User: The target is a putative invasin/adhesin protein from Gammaproteobacteria.

Target sequence: MLARSGKVTVKVTGNSSTAHVASFIADPSTIAATNSDLSTLKATVEDGSGNLIEGLTVYFALKSGSTTLTSLTAVTDQNGIATTSVKGAITGSVTVSTVTSKQ

Starting minibinder: QNFDLSDLDAVYLLVKFLKTKDMKPQSQILLPPDKDENGVEYRRYKNRIKDKNGKYINGYIRVKGDKIYFSFDGKNYEEIILQ

A model of the two together, with the target as the first chain:
Amino acid sequence: MLARSGKVTVKVTGNSSTAHVASFIADPSTIAATNSDLSTLKATVEDGSGNLIEGLTVYFALKSGSTTLTSLTAVTDQNGIATTSVKGAITGSVTVSTVTSKQ
Amino acid sequence: QNFDLSDLDAVYLLVKFLKTKDMKPQSQILLPPDKDENGVEYRRYKNRIKDKNGKYINGYIRVKGDKIYFSFDGKNYEEIILQ
Repeated sequence: MLARSGKVTVKVTGNSSTAHVASFIADPSTIAATNSDLSTLKATVEDGSGNLIEGLTVYFALKSGSTTLTSLTAVTDQNGIATTSVKGAITGSVTVSTVTSKQ
Repeated sequence: QNFDLSDLDAVYLLVKFLKTKDMKPQSQILLPPDKDENGVEYRRYKNRIKDKNGKYINGYIRVKGDKIYFSFDGKNYEEIILQ
């Protein structure tokens, strides 16, 4: 008589207590003032040892510029990336800041 | 005088405040700054907000010094105080 067997999978991700935004890029870095063209903003979140962190909330804020920030928050994916975008109808520079706000 | 409340602080407080109402901020626009009745400058934001029923409404935010104020109609503001 064979006994029943079982399996469990445990996901290990980065330590959120030392989380920080390790990189923040805009692609493309230049968009036309059509109010429809998007620049995608990607924030990569790592712990203090450089491990990627999935499932962590990242906050975005317009610091300057006359644009629309399409989402104020995003959750990091399996690659530690949280994504938002900007668009604008008025020429000029735009600055977006980001943090993964733990505490 | 410097503003103590950063743009990220304002976003964080807005998210927490709206969560108490089962609402979620979506997009944001930075509006031109303005002055209160005493000539004190404040920054302004406009947000699209998804309410508890999934309907999109407007929210209006003012940041003056270390304080943030919110309004659904752009006229009647209340201070956001995080607990």

Reply: All structures and binding outcomes here come from computed models of the complex, not from measurements.

User: Round 1 mutates the binder with Y12L, L14K and L30V. What happens?

Reply: Affinity is expected to fall sharply, so the starting design remains the incumbent. In helix 1, Y12 rests against target Y59 and L14 grazes target L72, while L30 in strand 1 meets target L62 and S64. The variant has no reliable bound model, though shortening two contacting side chains plausibly costs packing.

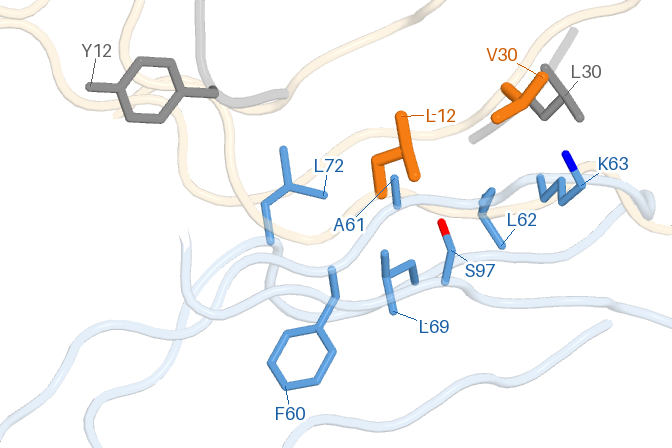
L30V and Y12L are overlaid on the earlier pose near target L62 and L72, with old side chains gray, new ones orange and target residues blue. Dashes in these pictures mark polar contacts in a single prediction; only those that persist from model to model count as bonds in the text.

User: What about Q26E, Y45W and N58D in round 2?

Reply: These are expected to enhance affinity, and the variant becomes the incumbent. E26 keeps the strand 1 backbone hydrogen bond to target L72, W45 in strand 3 only brushes target L62 as tyrosine did, and position 58 makes no lasting contact. The unchanged Q28 gains a hydrogen bond to the backbone of target L62, which may explain the benefit.

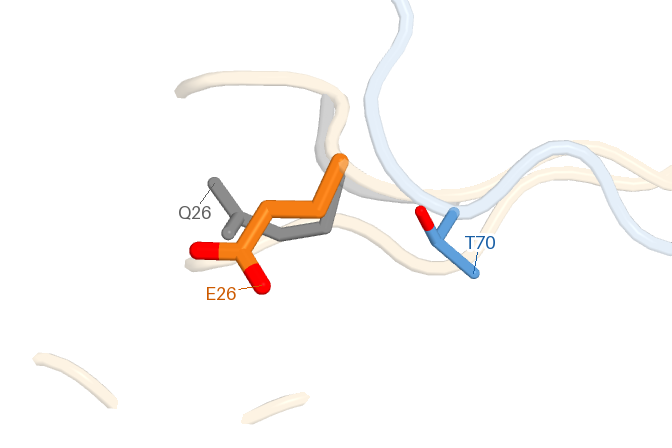
Q26E is shown beside target T70.

User: Round 3 tries L8A, Q28Y and R48S.

Reply: A large loss of affinity is predicted, with no dependable docking arrangement. L8 in helix 1 covers target Y59 to A61 and S97 to V99, a patch alanine would fill poorly. Tyrosine also removes the Q28 amide that reaches target L62. R48 lies outside the interface.

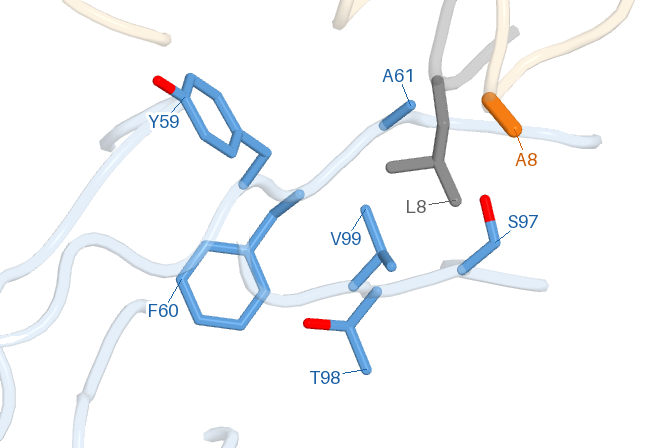
L8A is overlaid on the earlier pose among target Y59 to A61 and S97 to V99.

User: And E37D, N47Y, K50L and I61T in round 4?

Reply: Affinity is expected to rise, and all four mutations carry forward. In strand 3, N47 hardly reaches target L72, whereas Y47 lays its ring against that leucine. Q28 adds packing with target L62, although V11 loses target Y59. The other three positions make no stable contact, so Y47 is the likeliest contributor, though it is not tested alone.

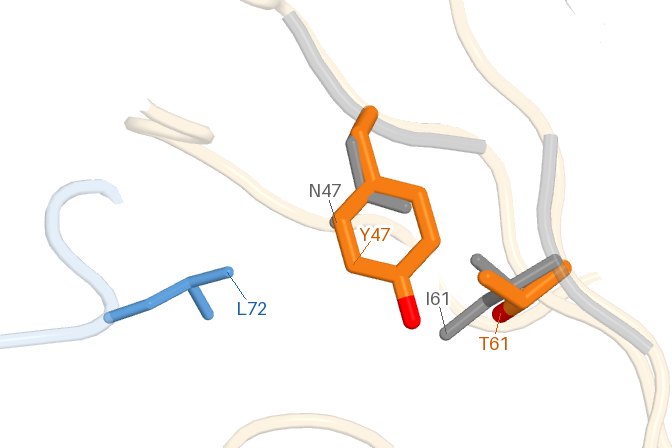
N47Y and I61T are shown with target L72.

User: Round 5 brings Y12L, P25Y and I29M.

Reply: The set is expected to reduce affinity greatly, and no convincing complex emerges. Y12 again gives up its ring beside target Y59. In strand 1, P25 touches target L72 and I29 touches target T68, and replacing a rigid proline and a branched isoleucine could unsettle that strand.

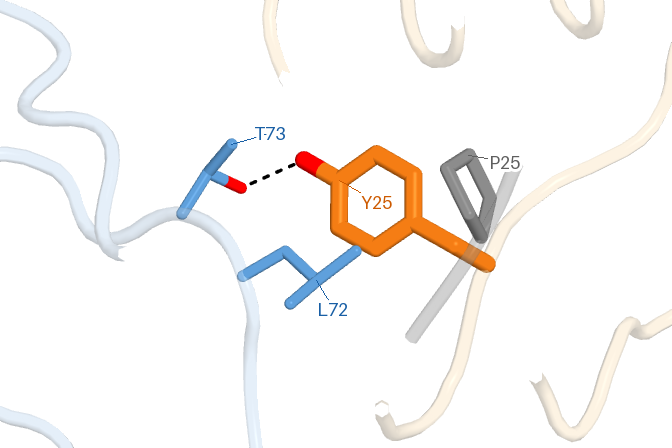
P25Y is shown near target L72 and T73.

User: How do V11W, P25I, L30R and W45V fare in round 6?

Reply: Predicted affinity drops steeply, and the binder's placement becomes uncertain. V11 sits against target A61 and L72, where tryptophan may not fit. Valine cannot make the hydrogen bond that W45 by now donates to the backbone of target L62. The nonpolar contacts of P25 and L30 are altered too.

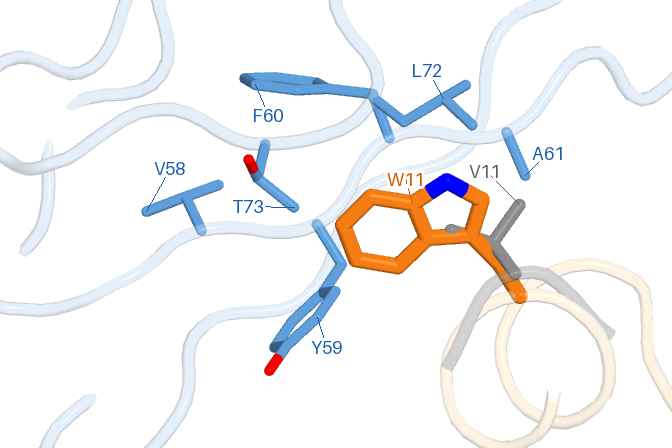
V11W is overlaid on the earlier pose near target Y59, A61 and L72.

User: Round 7 combines L8F, Y12F, L30V and R43Q.

Reply: Much weaker binding is expected, again without a trustworthy complex. Phenylalanine may crowd the L8 site around target S97 to V99, Y12 loses its hydroxyl, and L30 shortens. R43 in strand 3 hydrogen bonds to the backbone of target K63, which glutamine might not reach.

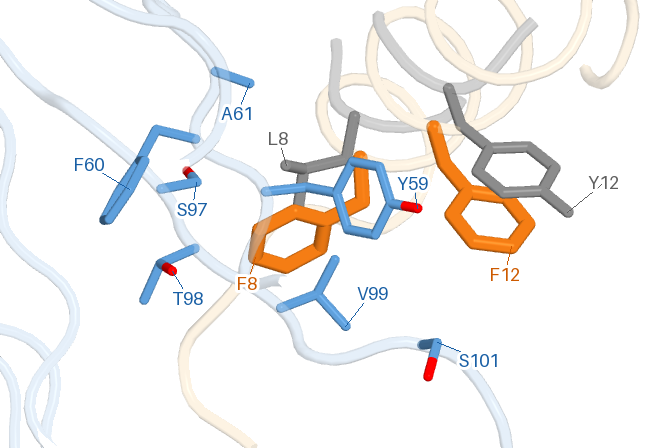
L8F and Y12F are shown near target Y59 to A61 and S97 to V99.

User: What do V15F, I29S and L30H do in round 8?

Reply: They are expected to reduce affinity substantially, despite making new contacts. F15 in helix 1 extends from target Y59 to L72 and T73, S29 hydrogen bonds to target T68, and H30 bonds to the backbone of target G65 and T67. However, position 30 leaves target L62 and S64, and W45 loses its bond to target L62. Polar contacts along the loop seem a poor trade for that grip.

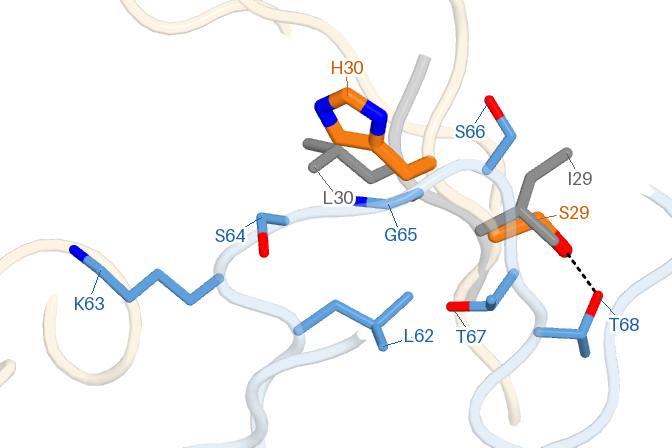
L30H and I29S are shown along target L62 to T68.

User: Round 9 tries L8T and S27D.

Reply: The pair is expected to enhance affinity and gives a new incumbent. T8 keeps target S97 to V99 while releasing Y59 to A61. In strand 1, S27 simply rests on target T70, whereas D27 meets target T68 and forms backbone hydrogen bonds with target L69 and T70. E26 loses its bond to target L72. This shifted backbone pairing may drive the gain, but the two mutations cannot be separated.

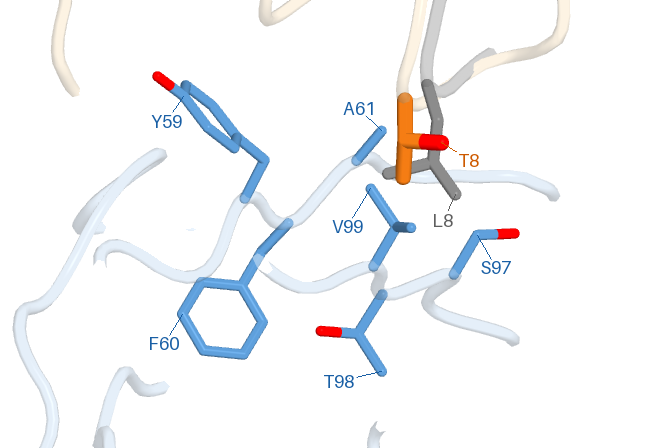
L8T is shown with target Y59 to A61 and S97 to V99.

User: What follows from E26R, L30K and Y47H in round 10?

Reply: Affinity is predicted to suffer heavily. R26 restores the backbone bond to target L72, but D27 loses both of its own. K30 keeps target L62 and swaps S64 for K63, bringing two lysines together, while H47 scarcely reaches target L72. Lost pairing and thinner packing are plausible causes.

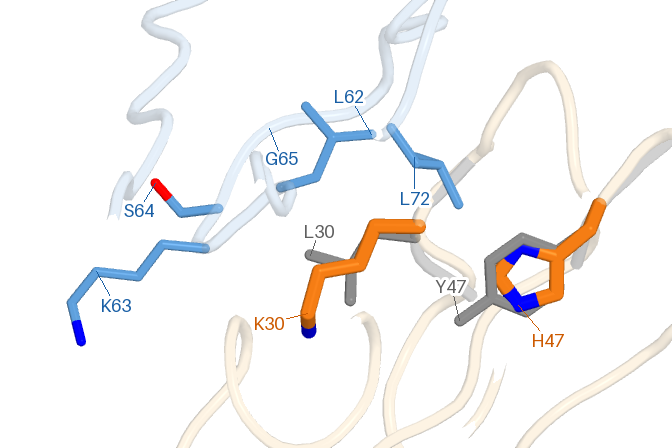
L30K and Y47H are shown with target L62 to G65 and L72.

User: Round 11 has D7S, T8D, Y12F and D27N.

Reply: A major reduction in affinity is expected. In helix 1, S7 only skims target K63, where D7 makes firm contact. D8 gains hydrogen bonds to target S97 and T98, though burying its charge could be costly, and F12 stays on target Y59. N27 touches target T68 and T70 but lacks the two backbone bonds, which may matter most.

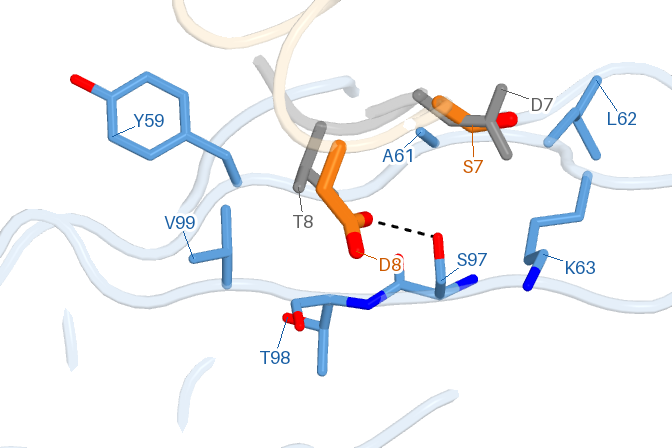
T8D and D7S are shown near target K63 and S97 to V99.

User: And Q28N, I29V, L30M and Y47I in round 12?

Reply: These should weaken predicted binding considerably, and the model settles on no clear complex. Q28 bridges target L62, L69 and L72, and asparagine is one carbon shorter. The contacts of I29 with target T68, L30 with target L62 and Y47 with target L72 all change shape too, so small mismatches may accumulate.

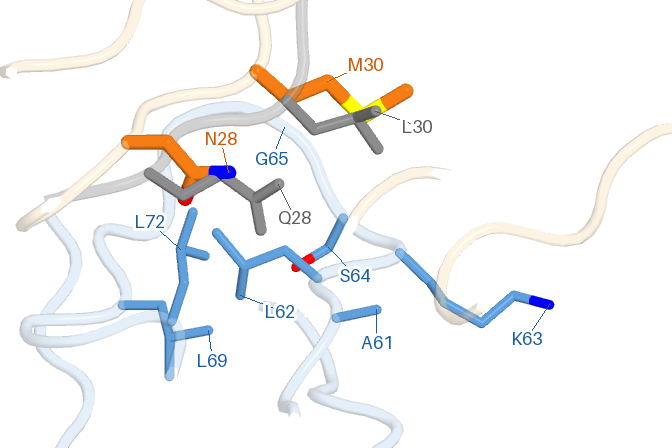
Q28N and L30M are shown near target L62, S64, L69 and L72.

User: Round 13 pairs Q28N with Y47K.

Reply: Expected affinity falls a long way, with no credible bound arrangement. Both original side chains lie against target L72. Shortening one and replacing the other's ring with a charged chain probably leaves that leucine poorly covered.

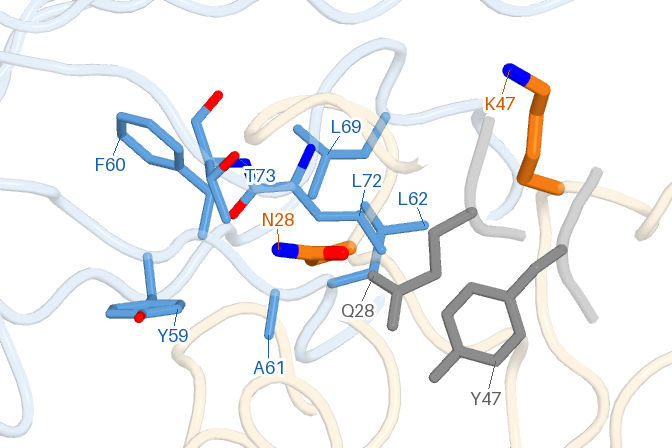
Q28N and Y47K are overlaid on the earlier pose near target L62, L69 and L72.

User: What about E26K and Q28R in round 14?

Reply: They are expected to reduce affinity severely, and no reliable complex forms. E26 only grazes target T70, so suspicion falls on R28, which would put a long, charged side chain between target L62 and L72.

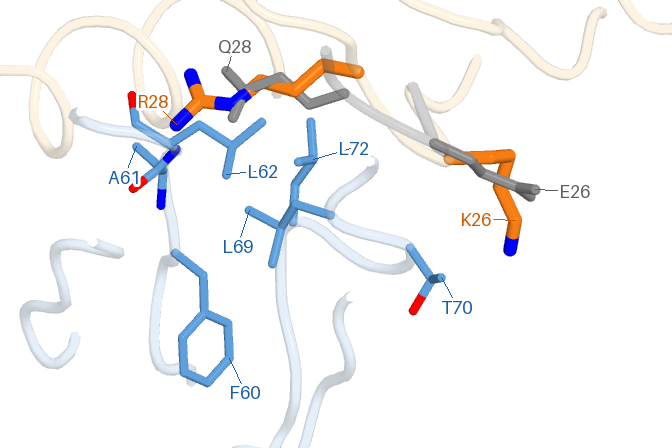
Q28R and E26K are overlaid on the earlier pose near target L62, T70 and L72.

User: Round 15 introduces T8W, D27N and I29L.

Reply: The prediction is for far lower affinity. W8 retains only target V99 from the threonine's patch, and L29 loosens from target T68. L30 and W45 both lose their hold on target L62. N27 keeps the backbone bonds here, suggesting that pairing alone is not enough.

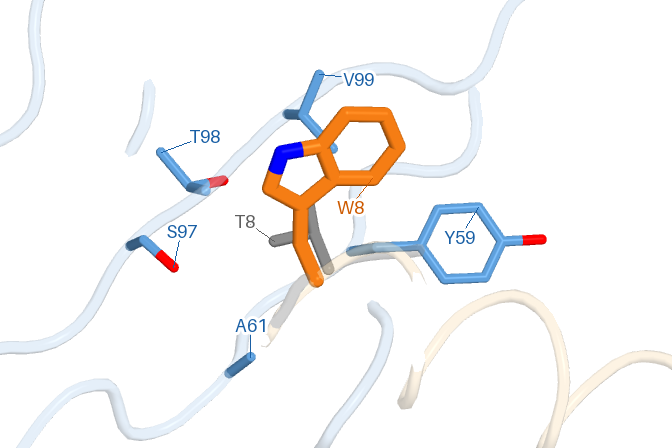
T8W is shown near target S97 to V99.

User: How do D7H and E26A do in round 16?

Reply: Affinity is expected to decline steeply. H7 still contacts target K63 but lacks a complementary negative charge. A26 brushes target T70 to L72, while the neighboring D27 loses both backbone bonds. Either change could contribute.

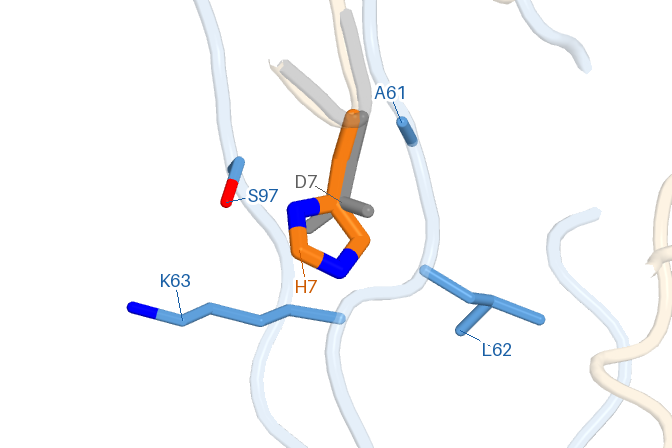
D7H is shown near target A61 to K63 and S97.

User: Round 17 tests T8S, Y12E and Q28N.

Reply: This is expected to reduce affinity markedly. S8 keeps target S97 to V99, and E12 still meets target Y59, though without a ring. N28 holds target L72 but loses L62 and L69, and the D27 backbone bonds disappear. D7 gains a salt bridge to target K63, and R43 bonds to that lysine's backbone while bringing a like charge close. These additions apparently cannot offset the disrupted strand.

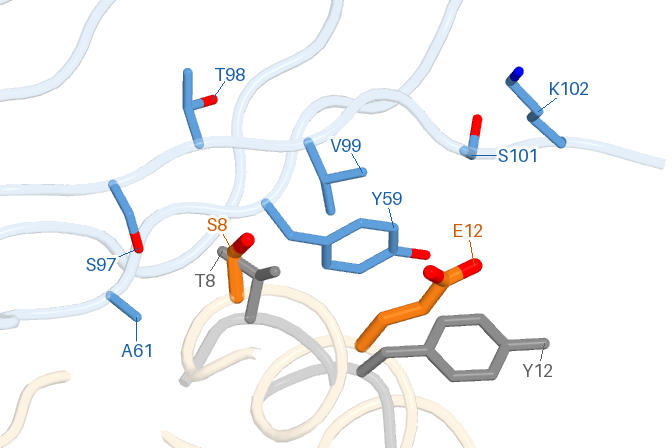
T8S and Y12E are shown near target Y59 and S97 to V99.

User: Which design comes out best, and what does this target want?

Reply: The round 9 incumbent does, with a confidently modelled interface and much higher predicted affinity than the start. It carries L8T, Q26E, S27D, E37D, Y45W, N47Y, K50L, N58D and I61T.

Final sequence: QNFDLSDTDAVYLLVKFLKTKDMKPEDQILLPPDKDDNGVEYRRWKYRILDKNGKYIDGYTRVKGDKIYFSFDGKNYEEIILQ

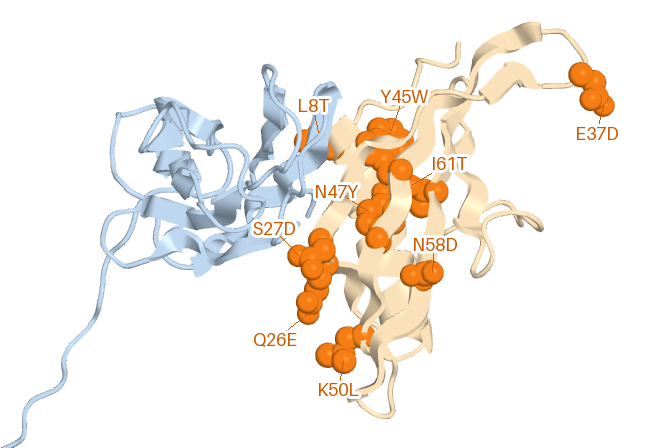
The whole complex shows the target in pale blue and the binder in pale orange, with side chains changed from the start as orange spheres.

The predictions favor a binder strand whose backbone pairs with target L69 and T70, here through D27 and Q28. Glutamine at 28 also bonds to the backbone of target L62, as does W45. Nonpolar surfaces surround these bonds, with L30 on target L62, I29 on target T68, and V11, P25 and Y47 on target L72. Along the helix, the models favor Y12 and V15 against target Y59, a compact threonine at 8 against target S97 to V99, and an acidic D7 beside target K63.

They disfavor bulky rings at 8 and 11, charged or polar replacements at 30, shorter or larger residues at 28, and loss of Y12 or Y47. Extra hydrogen bonds do not appear to compensate for losing the strand pairing or the grip on target L62. Because every round changes several residues, these preferences for individual positions remain inferences.